The binder covered a patch of a polyketide cyclase from Subtercola boreus where loops and strands met a helix, a largely nonpolar surface with charged and polar groups around its rim.

Target sequence: MPHNDRFRRPAATHAFGQGRQVRAAGVLQEDVGGESPRTACGGVRTMVSIREHGWLASAAATVWEVVGSPSAITEWAPSIASAVMDGSLRTLTLKRGGEIVEEIVTLDDELRRIQYAVRSGLPVTAHLATVDVIPTGESSCLVLYSTDLSPDGLAAPIARSMQNSISALVERFGAYDDSSNRESEK

Starting binder, a 65-residue minibinder: MEYSDDELISQIVNFIYSVMIDSEEIRGRIEEALREKIPEIREEYKNLDDIVAALFEEAMEVLDD

Predicted structure:
């Protein structure tokens, strides 16, 4: 979905960066031991953690038939032209060029969870994506889609890709609407 | 070391083009900007995280034009 040749980056409301990074705000595990110099604590890199979600008007099992089939990602990730499996490796061909190889590291039908990590095709130093399909009713579910990654520079495009995927799932499986479950509404 | 300049530029440009933009003209401008800036970026930064962050900042500046 192209708006124009220009994108807004809402995550970086530029003007109000007091210059404080989340890491500098003391969320690091090393801050627990006090502020004193810790010689061995260096090298902690902050990862970006992104999470998107969608409320779907379809049963979890129905949604999982697509999400839990690794090669079916072409049915809900709009930028992907093809997905070919070789063992645990999934090779994605992007519609506009390029190839990304991922490893499926978790595929759990009981949890309805799939996790995968980029192995090539994007310049990540760390990457783990998780998609959970959680039942919320007999014909409804919640999809949680998260990615933990480094470097931080990839956060904006990765978040956009995840948002596009959630939107595609909502379009395919229906948006959950509380009012549609009430008899008094219809 | 693990990534040549061509690999970094290609991967970044392809992903932005696939996810964020529809204009092949803008894609070309981003690629040109990255090719012009990457020598300075590699001279200033030593680790991949900083190099990639700087390359994405350059790409975003082109989109902001």
């Amino acid at each position: 979905m192209p708006h124009n040749d220009r994108f807004r980056r809402p995550a970086a409301t530029h003007a109000f960066g007091q210059g404080r990074q989340v890491r500098a705000a003391g969320v690091l595990q090393e801050d627990v031991g006090g502020e004193s110099p810790r010689t061995a604590c260096g090298g902690v890199r902050t990862m970006v953690s992104i999470r998107e979600h969608g409320w779907l008007a379809s049963a979890a099992a129905t949604v999982w038939e697509v999400v839990g089939s690794p090669s079916a990602i072409t049915e809900w990730a709009p930028s992907i032209a093809s997905a070919v499996m070789d063992g645990s490796l999934r090779t994605l061909t992007l519609k506009r060029g390029g190839e990304i190889v991922e490893e499926i590291v978790t595929l759990d039908d009981e949890l309805r969870r799939i996790q995968y990590a980029v192995r090539s095709g994007l310049p990540v130093t760390a990457h783990l994506a998780t998609v959970d399909v959680i039942p919320t009713g007999e014909s409804s579910c919640l999809v949680l889609y998260s990615t933990d990654l480094s470097p931080d520079g990839l956060a904006a495009p990765i978040a956009r890709s995840m948002q596009n995927s959630i939107s595609a799932l909502v379009e395919r499986f229906g948006a959950y609407d509380d009012s549609s479950n009430r008899e008094s509404e219809k | 070391m693990e990534y040549s300049d061509d690999e970094l530029i290609s991967q970044i440009v392809n992903f932005i083009y696939s996810v964020m933009i529809d204009s092949e003209e803008i894609r070309g401008r981003i690629e040109e900007a990255l090719r012009e800036k990457i020598p300075e970026i590699r001279e200033e930064y030593k680790n991949l995280d900083d190099i990639v962050a700087a390359l994405f900042e350059e790409a975003m500046e082109v989109l902001d034009d």

The binder's first helix ran from target Pro123 past Leu122 and Ile100 toward the loop bearing Arg96. Its third helix lay against target Thr125 and the stretch from Pro151 to Pro157. All structures and outcomes here were computed predictions of binding, not measurements. Each round mutated the parent, the best binder up to that point.

## Round 1: Tyr17 and Ser23

Changing tyrosine 17 to arginine and serine 23 to glycine ranked far worse. Tyr17 had rested against target Arg96 and hydrogen-bonded to it through its backbone, whereas Ser23 had only grazed the target. Arg17 brought like charges together, a plausible penalty. The binder shifted, and both position 17 and Ile21 lost their backbone bonds to Arg96.

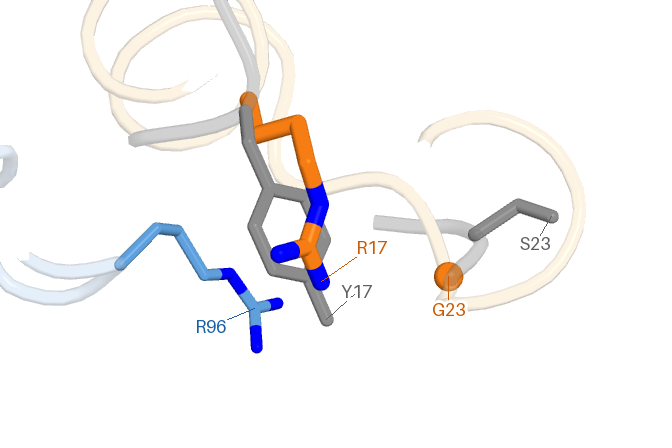
Tyrosine 17 to arginine and serine 23 to glycine near target Arg96, with the parent overlaid on the new pose, old side chains gray, new ones orange and target residues blue. These views use one predicted model apiece and draw its polar contacts as dashes; the text follows the consensus of the predictions, so the two can differ.

## Round 2: Asp22 and Ile26

Aspartate 22 to serine, with isoleucine 26 to lysine, left the ranking about level. Ser22 gave up a salt bridge to target Arg96, and Lys26 lost the packing on target Asp5. Neither contact seemed essential, and the parent was kept.

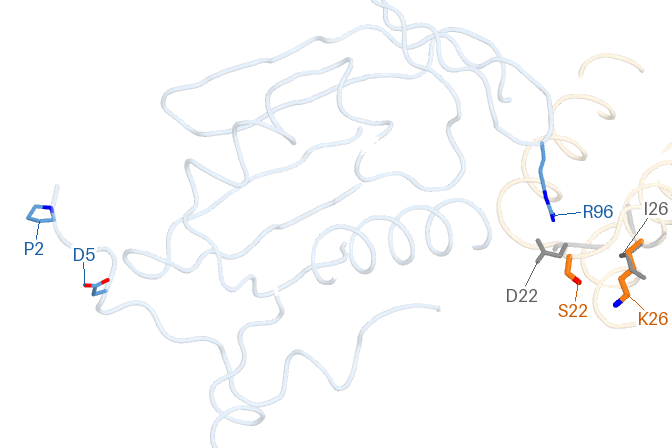
Aspartate 22 to serine and isoleucine 26 to lysine, with target Asp5 and Arg96.

## Round 3: Asn14 and Val19

With asparagine 14 to valine and valine 19 to alanine, the design ranked far worse. Asn14 had packed on target Gly97, and Val19 on target Arg160 and Ser161. Their replacements merely brushed the surface, and Tyr17 lost its backbone bond. Either loosened contact could have been responsible.

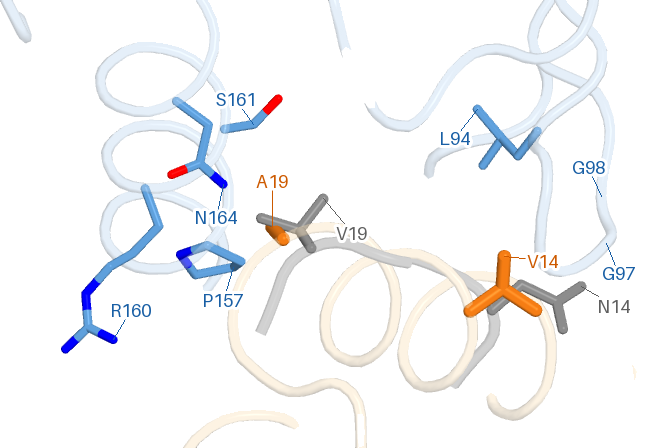
Asparagine 14 to valine and valine 19 to alanine, with target Gly97, Arg160 and Ser161.

## Round 4: Ser18 and Gly28

Serine 18 to asparagine and glycine 28 to arginine ranked better and became the parent. Ser18, in the first helix, had simply touched target Leu94. Asn18 kept that contact, hydrogen-bonded to the backbone of target Lys95, Arg96 and Gly97, and bonded to target Ser79 through its own backbone. An amide suits exposed loop backbone because it both donates and accepts hydrogen bonds. Position 28 made no steady contact before or after, so Asn18 was the likelier contributor.

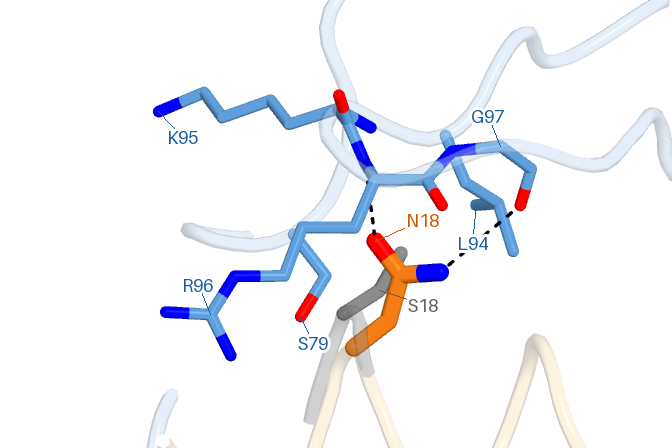
Serine 18 to asparagine, with target Ser79 and Leu94 through Gly97.

## Round 5: Phe15 and Val19

The pairing of phenylalanine 15 to isoleucine and valine 19 to leucine ranked worse. Phe15 had spanned target Ile100, Leu122, Pro157 and Ile158, but Ile15 reached only Leu122 and Pro157. Leu19 kept its packing and added a backbone bond to target Arg160, while Asn18 lost its bond to Ser79. The underfilled hydrophobic patch was the more obvious suspect.

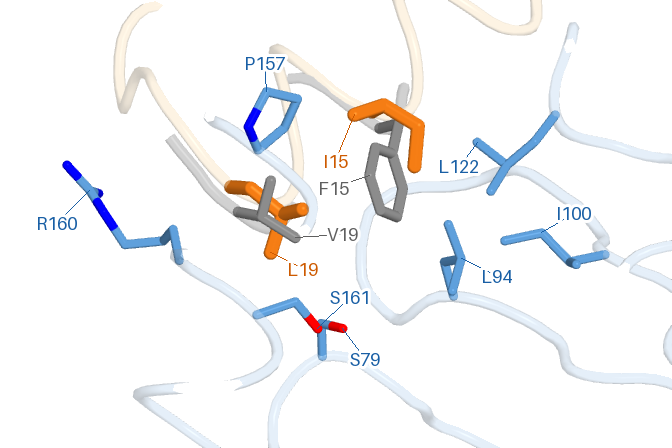
Phenylalanine 15 to isoleucine and valine 19 to leucine, with target Ile100, Leu122, Pro157 and Arg160.

## Round 6: Gln11 and Phe15

Glutamine 11 to tyrosine plus phenylalanine 15 to glutamine ranked far worse. The binder could not be placed reliably, so its new contacts were unknown. Gln11 had lain along target Gly121 to Pro123, where a ring may have been too bulky, and a polar Gln15 would poorly match the hydrophobic patch.

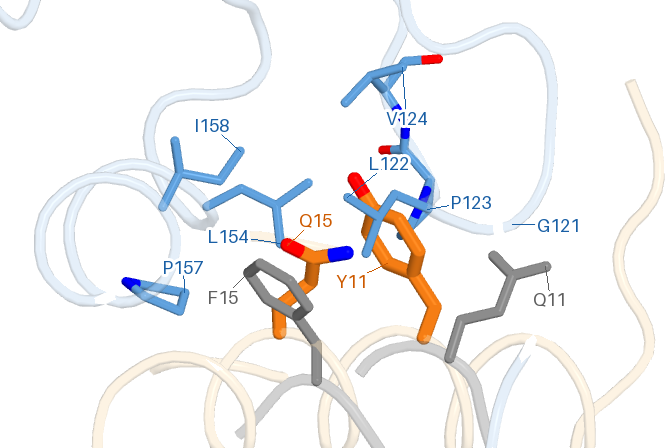
Glutamine 11 to tyrosine and phenylalanine 15 to glutamine, laid onto the parent's pose near target Leu122, Pro123 and Ile158.

## Round 7: Asp49

On its own, aspartate 49 to isoleucine ranked far worse. In the third helix, Asp49 had formed a salt bridge with target Arg45 and a hydrogen bond to target Thr125. Ile49 packed on target Pro123, Pro151 and Leu154, but this apparently could not replace the polar interactions.

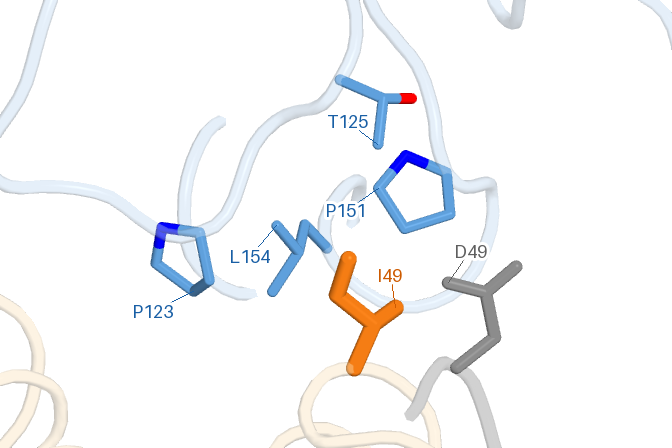
Aspartate 49 to isoleucine, with the parent overlaid on the new pose, near target Thr125, Pro151 and Leu154.

## Round 8: Val19 and Phe56

Valine 19 to phenylalanine, alongside phenylalanine 56 to valine, ranked much like the parent and was not kept. The binder shifted, and position 19 traded target Pro157 for Ser79 and Leu94, adding a backbone bond to target Asn164. Val56 still covered target Gly153 and Pro157 and also met Leu154, suggesting that a ring was unnecessary there.

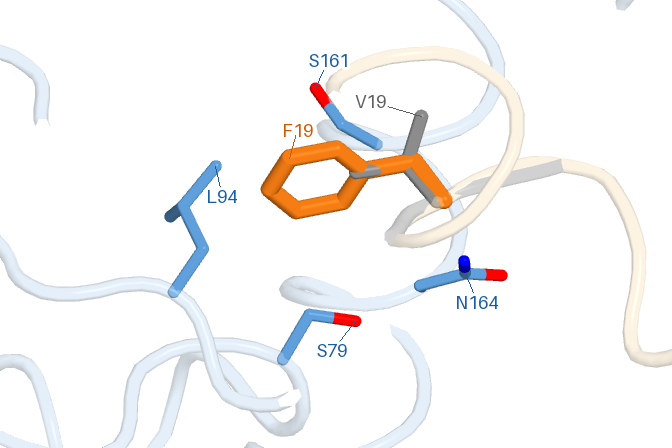
Valine 19 to phenylalanine, with the parent overlaid on the new pose, near target Ser79, Leu94 and Asn164.

## Round 9: Met1 and Tyr17

Methionine 1 to isoleucine with tyrosine 17 to glutamate ranked worse. Met1 had hardly touched the target, and Ile1 made no steady contact. Glu17 still packed on target Arg96 but formed no salt bridge and lost the backbone bond. With either charge at 17 that bond had gone, so tyrosine's flat ring may have helped position the arginine.

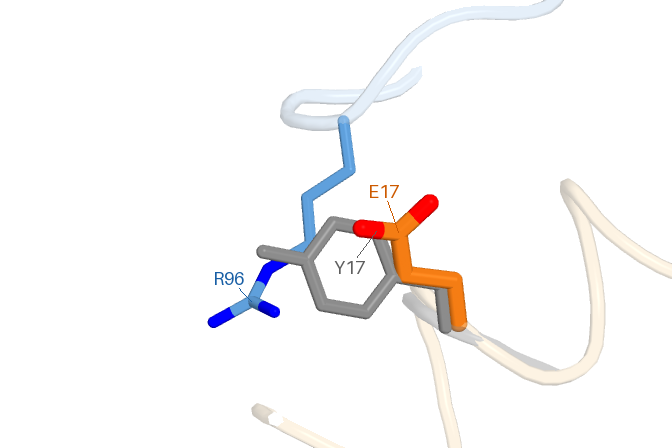
Tyrosine 17 to glutamate beside target Arg96.

## Round 10: Gln11 and Ile12

Mutating glutamine 11 to threonine and isoleucine 12 to arginine ranked far worse. No dependable pose emerged. Both original residues had been near target Pro123, and a charge at the nonpolar position 12 may have disturbed that contact or the binder's own core.

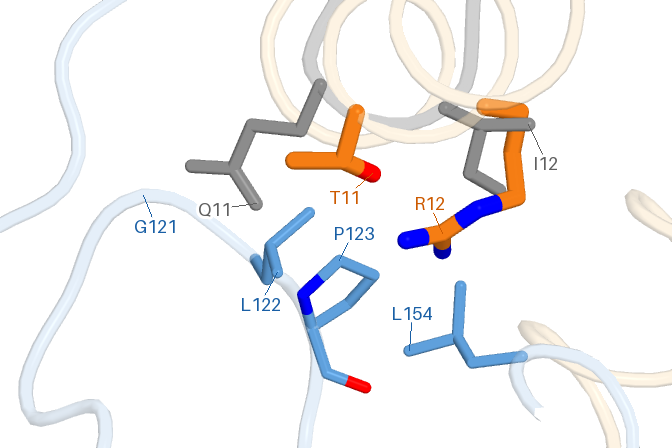
Glutamine 11 to threonine and isoleucine 12 to arginine, laid onto the parent's pose near target Leu122 and Pro123.

## Round 11: Ala53

Alanine 53 to asparagine ranked better and was carried forward. Ala53, in the third helix, had made no steady contact. The longer, polar Asn53 hydrogen-bonded to target Asp152 and the backbone of target Gly153, probably satisfying exposed groups at the start of the target's helix.

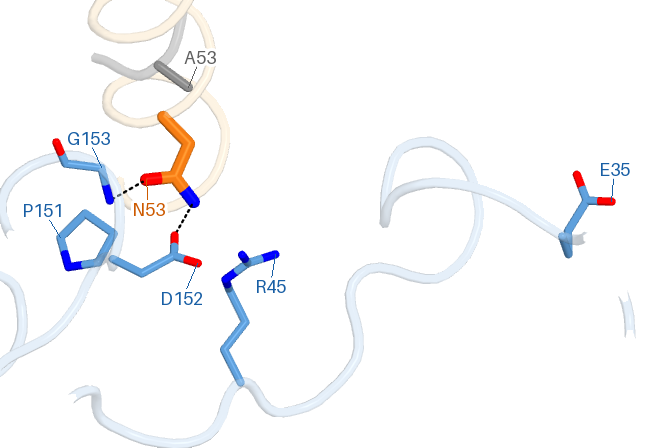
Alanine 53 to asparagine, with target Pro151, Asp152 and Gly153.

## Round 12: Gln11 and Phe56

Together, glutamine 11 to leucine and phenylalanine 56 to valine ranked better, giving a new parent. Leu11 offered target Gly121 and Pro123 a nonpolar partner, though it no longer packed on Leu122. Val56 kept target Gly153 and Leu154 but released Pro157. Elsewhere, binder Val52 reached Leu154 and Val19 gained a backbone bond to target Asn164. The helices may have seated better, but neither mutation was tested alone.

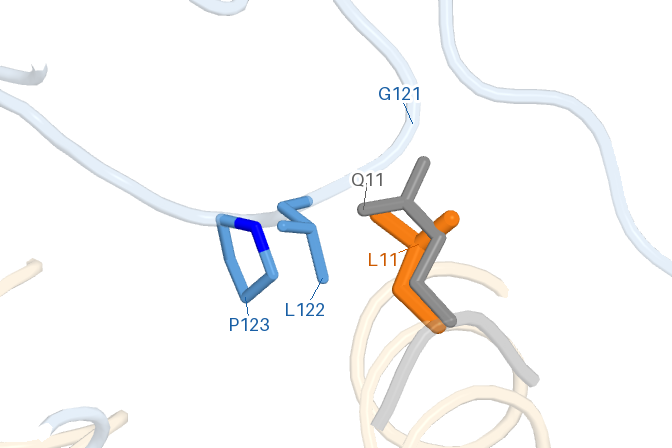
Glutamine 11 to leucine, with target Gly121, Leu122 and Pro123.

## Round 13: Asn18

The mutation of asparagine 18 to isoleucine ranked far worse. Ile18 packed on target Leu94, Ile100 and Leu122, but its side chain could not hydrogen-bond to the Lys95 to Gly97 backbone, and binder Phe15 lost Ile100. This supported the amide as the useful feature of round 4.

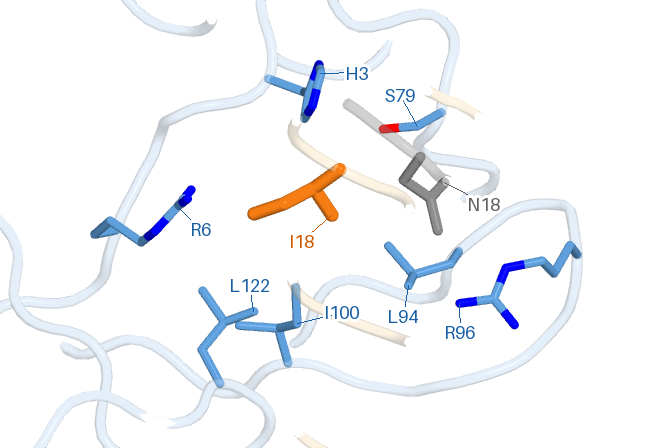
Asparagine 18 to isoleucine, with target Leu94, Arg96, Ile100 and Leu122.

## Round 14: Leu8 and Ile16

A variant carrying leucine 8 to arginine and isoleucine 16 to serine ranked far worse. Its placement was uncertain. Leu8 had packed on target Pro123, while Ile16 had skimmed target Pro157. Losing these hydrophobic side chains could have harmed the interface, the fold or both.

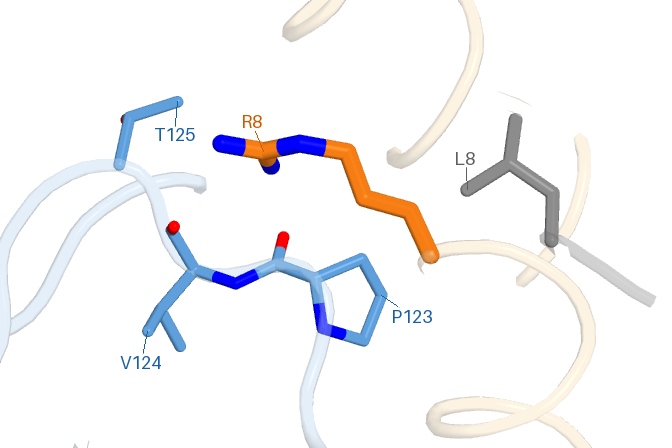
Leucine 8 to arginine, laid onto the parent's pose near target Pro123, Val124 and Thr125.

## Round 15: Leu11

Leucine 11 to methionine ranked about the same, so leucine stayed. Met11 kept target Gly121 and Pro123 and added Leu122. Either flexible, nonpolar side chain seemed adequate there.

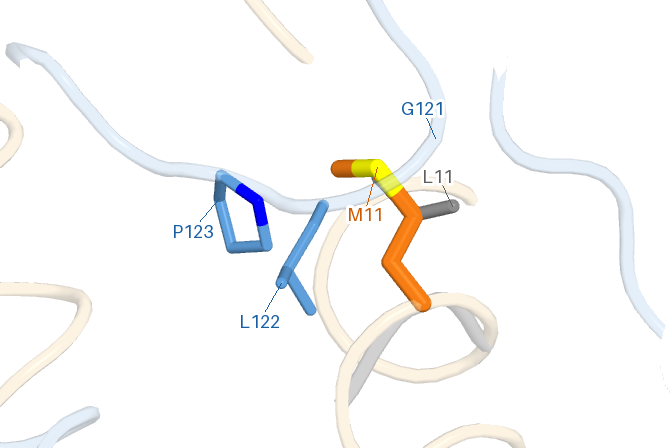
Leucine 11 to methionine, with the parent overlaid on the new pose, near target Gly121, Leu122 and Pro123.

## Round 16: Phe15

When phenylalanine 15 to threonine was tried alone, it ranked far worse. Like Ile15 earlier, Thr15 touched target Leu122 and Pro157 but missed Ile100 and Ile158. Binder Asn18, Val19 and Met20 also lost contacts, suggesting that the ring supported the surrounding interface.

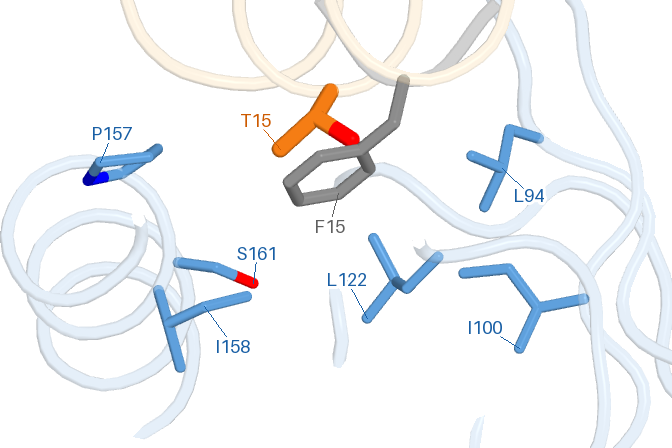
Phenylalanine 15 to threonine, with target Ile100, Leu122, Pro157 and Ile158.

## Round 17: Ile21

Isoleucine 21 to leucine made little difference to the ranking and was not adopted. This loop residue bonded to target Arg96 through its backbone, which leucine did as well.

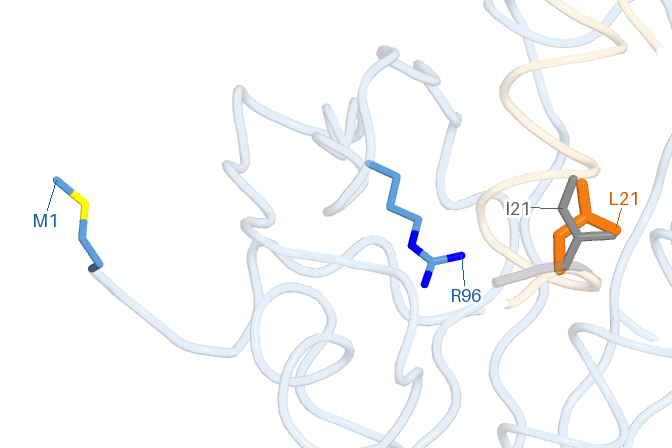
Isoleucine 21 to leucine, with target Arg96.

## What the predictions favored

The best design came from round 12 and ranked far better than the start, with a confidently predicted interface. It carried Leu11, Asn18, Arg28, Asn53 and Val56.

Final binder: MEYSDDELISLIVNFIYNVMIDSEEIRRRIEEALREKIPEIREEYKNLDDIVNALVEEAMEVLDD

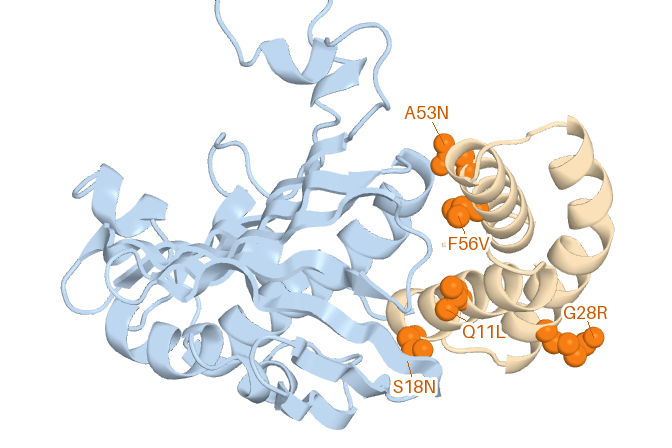
The final complex, with the target pale blue, the binder pale orange and side chains that differ from the start as orange spheres.

The predictions favored a hydrophobic center held by polar contacts at its edges. The center called for a large ring at binder position 15, over target Ile100, Leu122, Pro157 and Ile158, and accepted leucine or methionine at 11 against target Pro123. At the edges, binder Asn18 matched the backbone of target Lys95 to Gly97, Asp49 paired with target Thr125, and Asn53 with target Asp152 and Gly153. On evidence from paired mutations only, the predictions also favored nonpolar residues at binder positions 8, 12 and 16, tyrosine at 17 and at least valine's bulk at 19, while valine sufficed at 56. The changes to avoid were shrinking Phe15, replacing the polar groups at 18 or 49 with hydrophobic ones, and probably placing a charge at 17 beside the target's Arg96.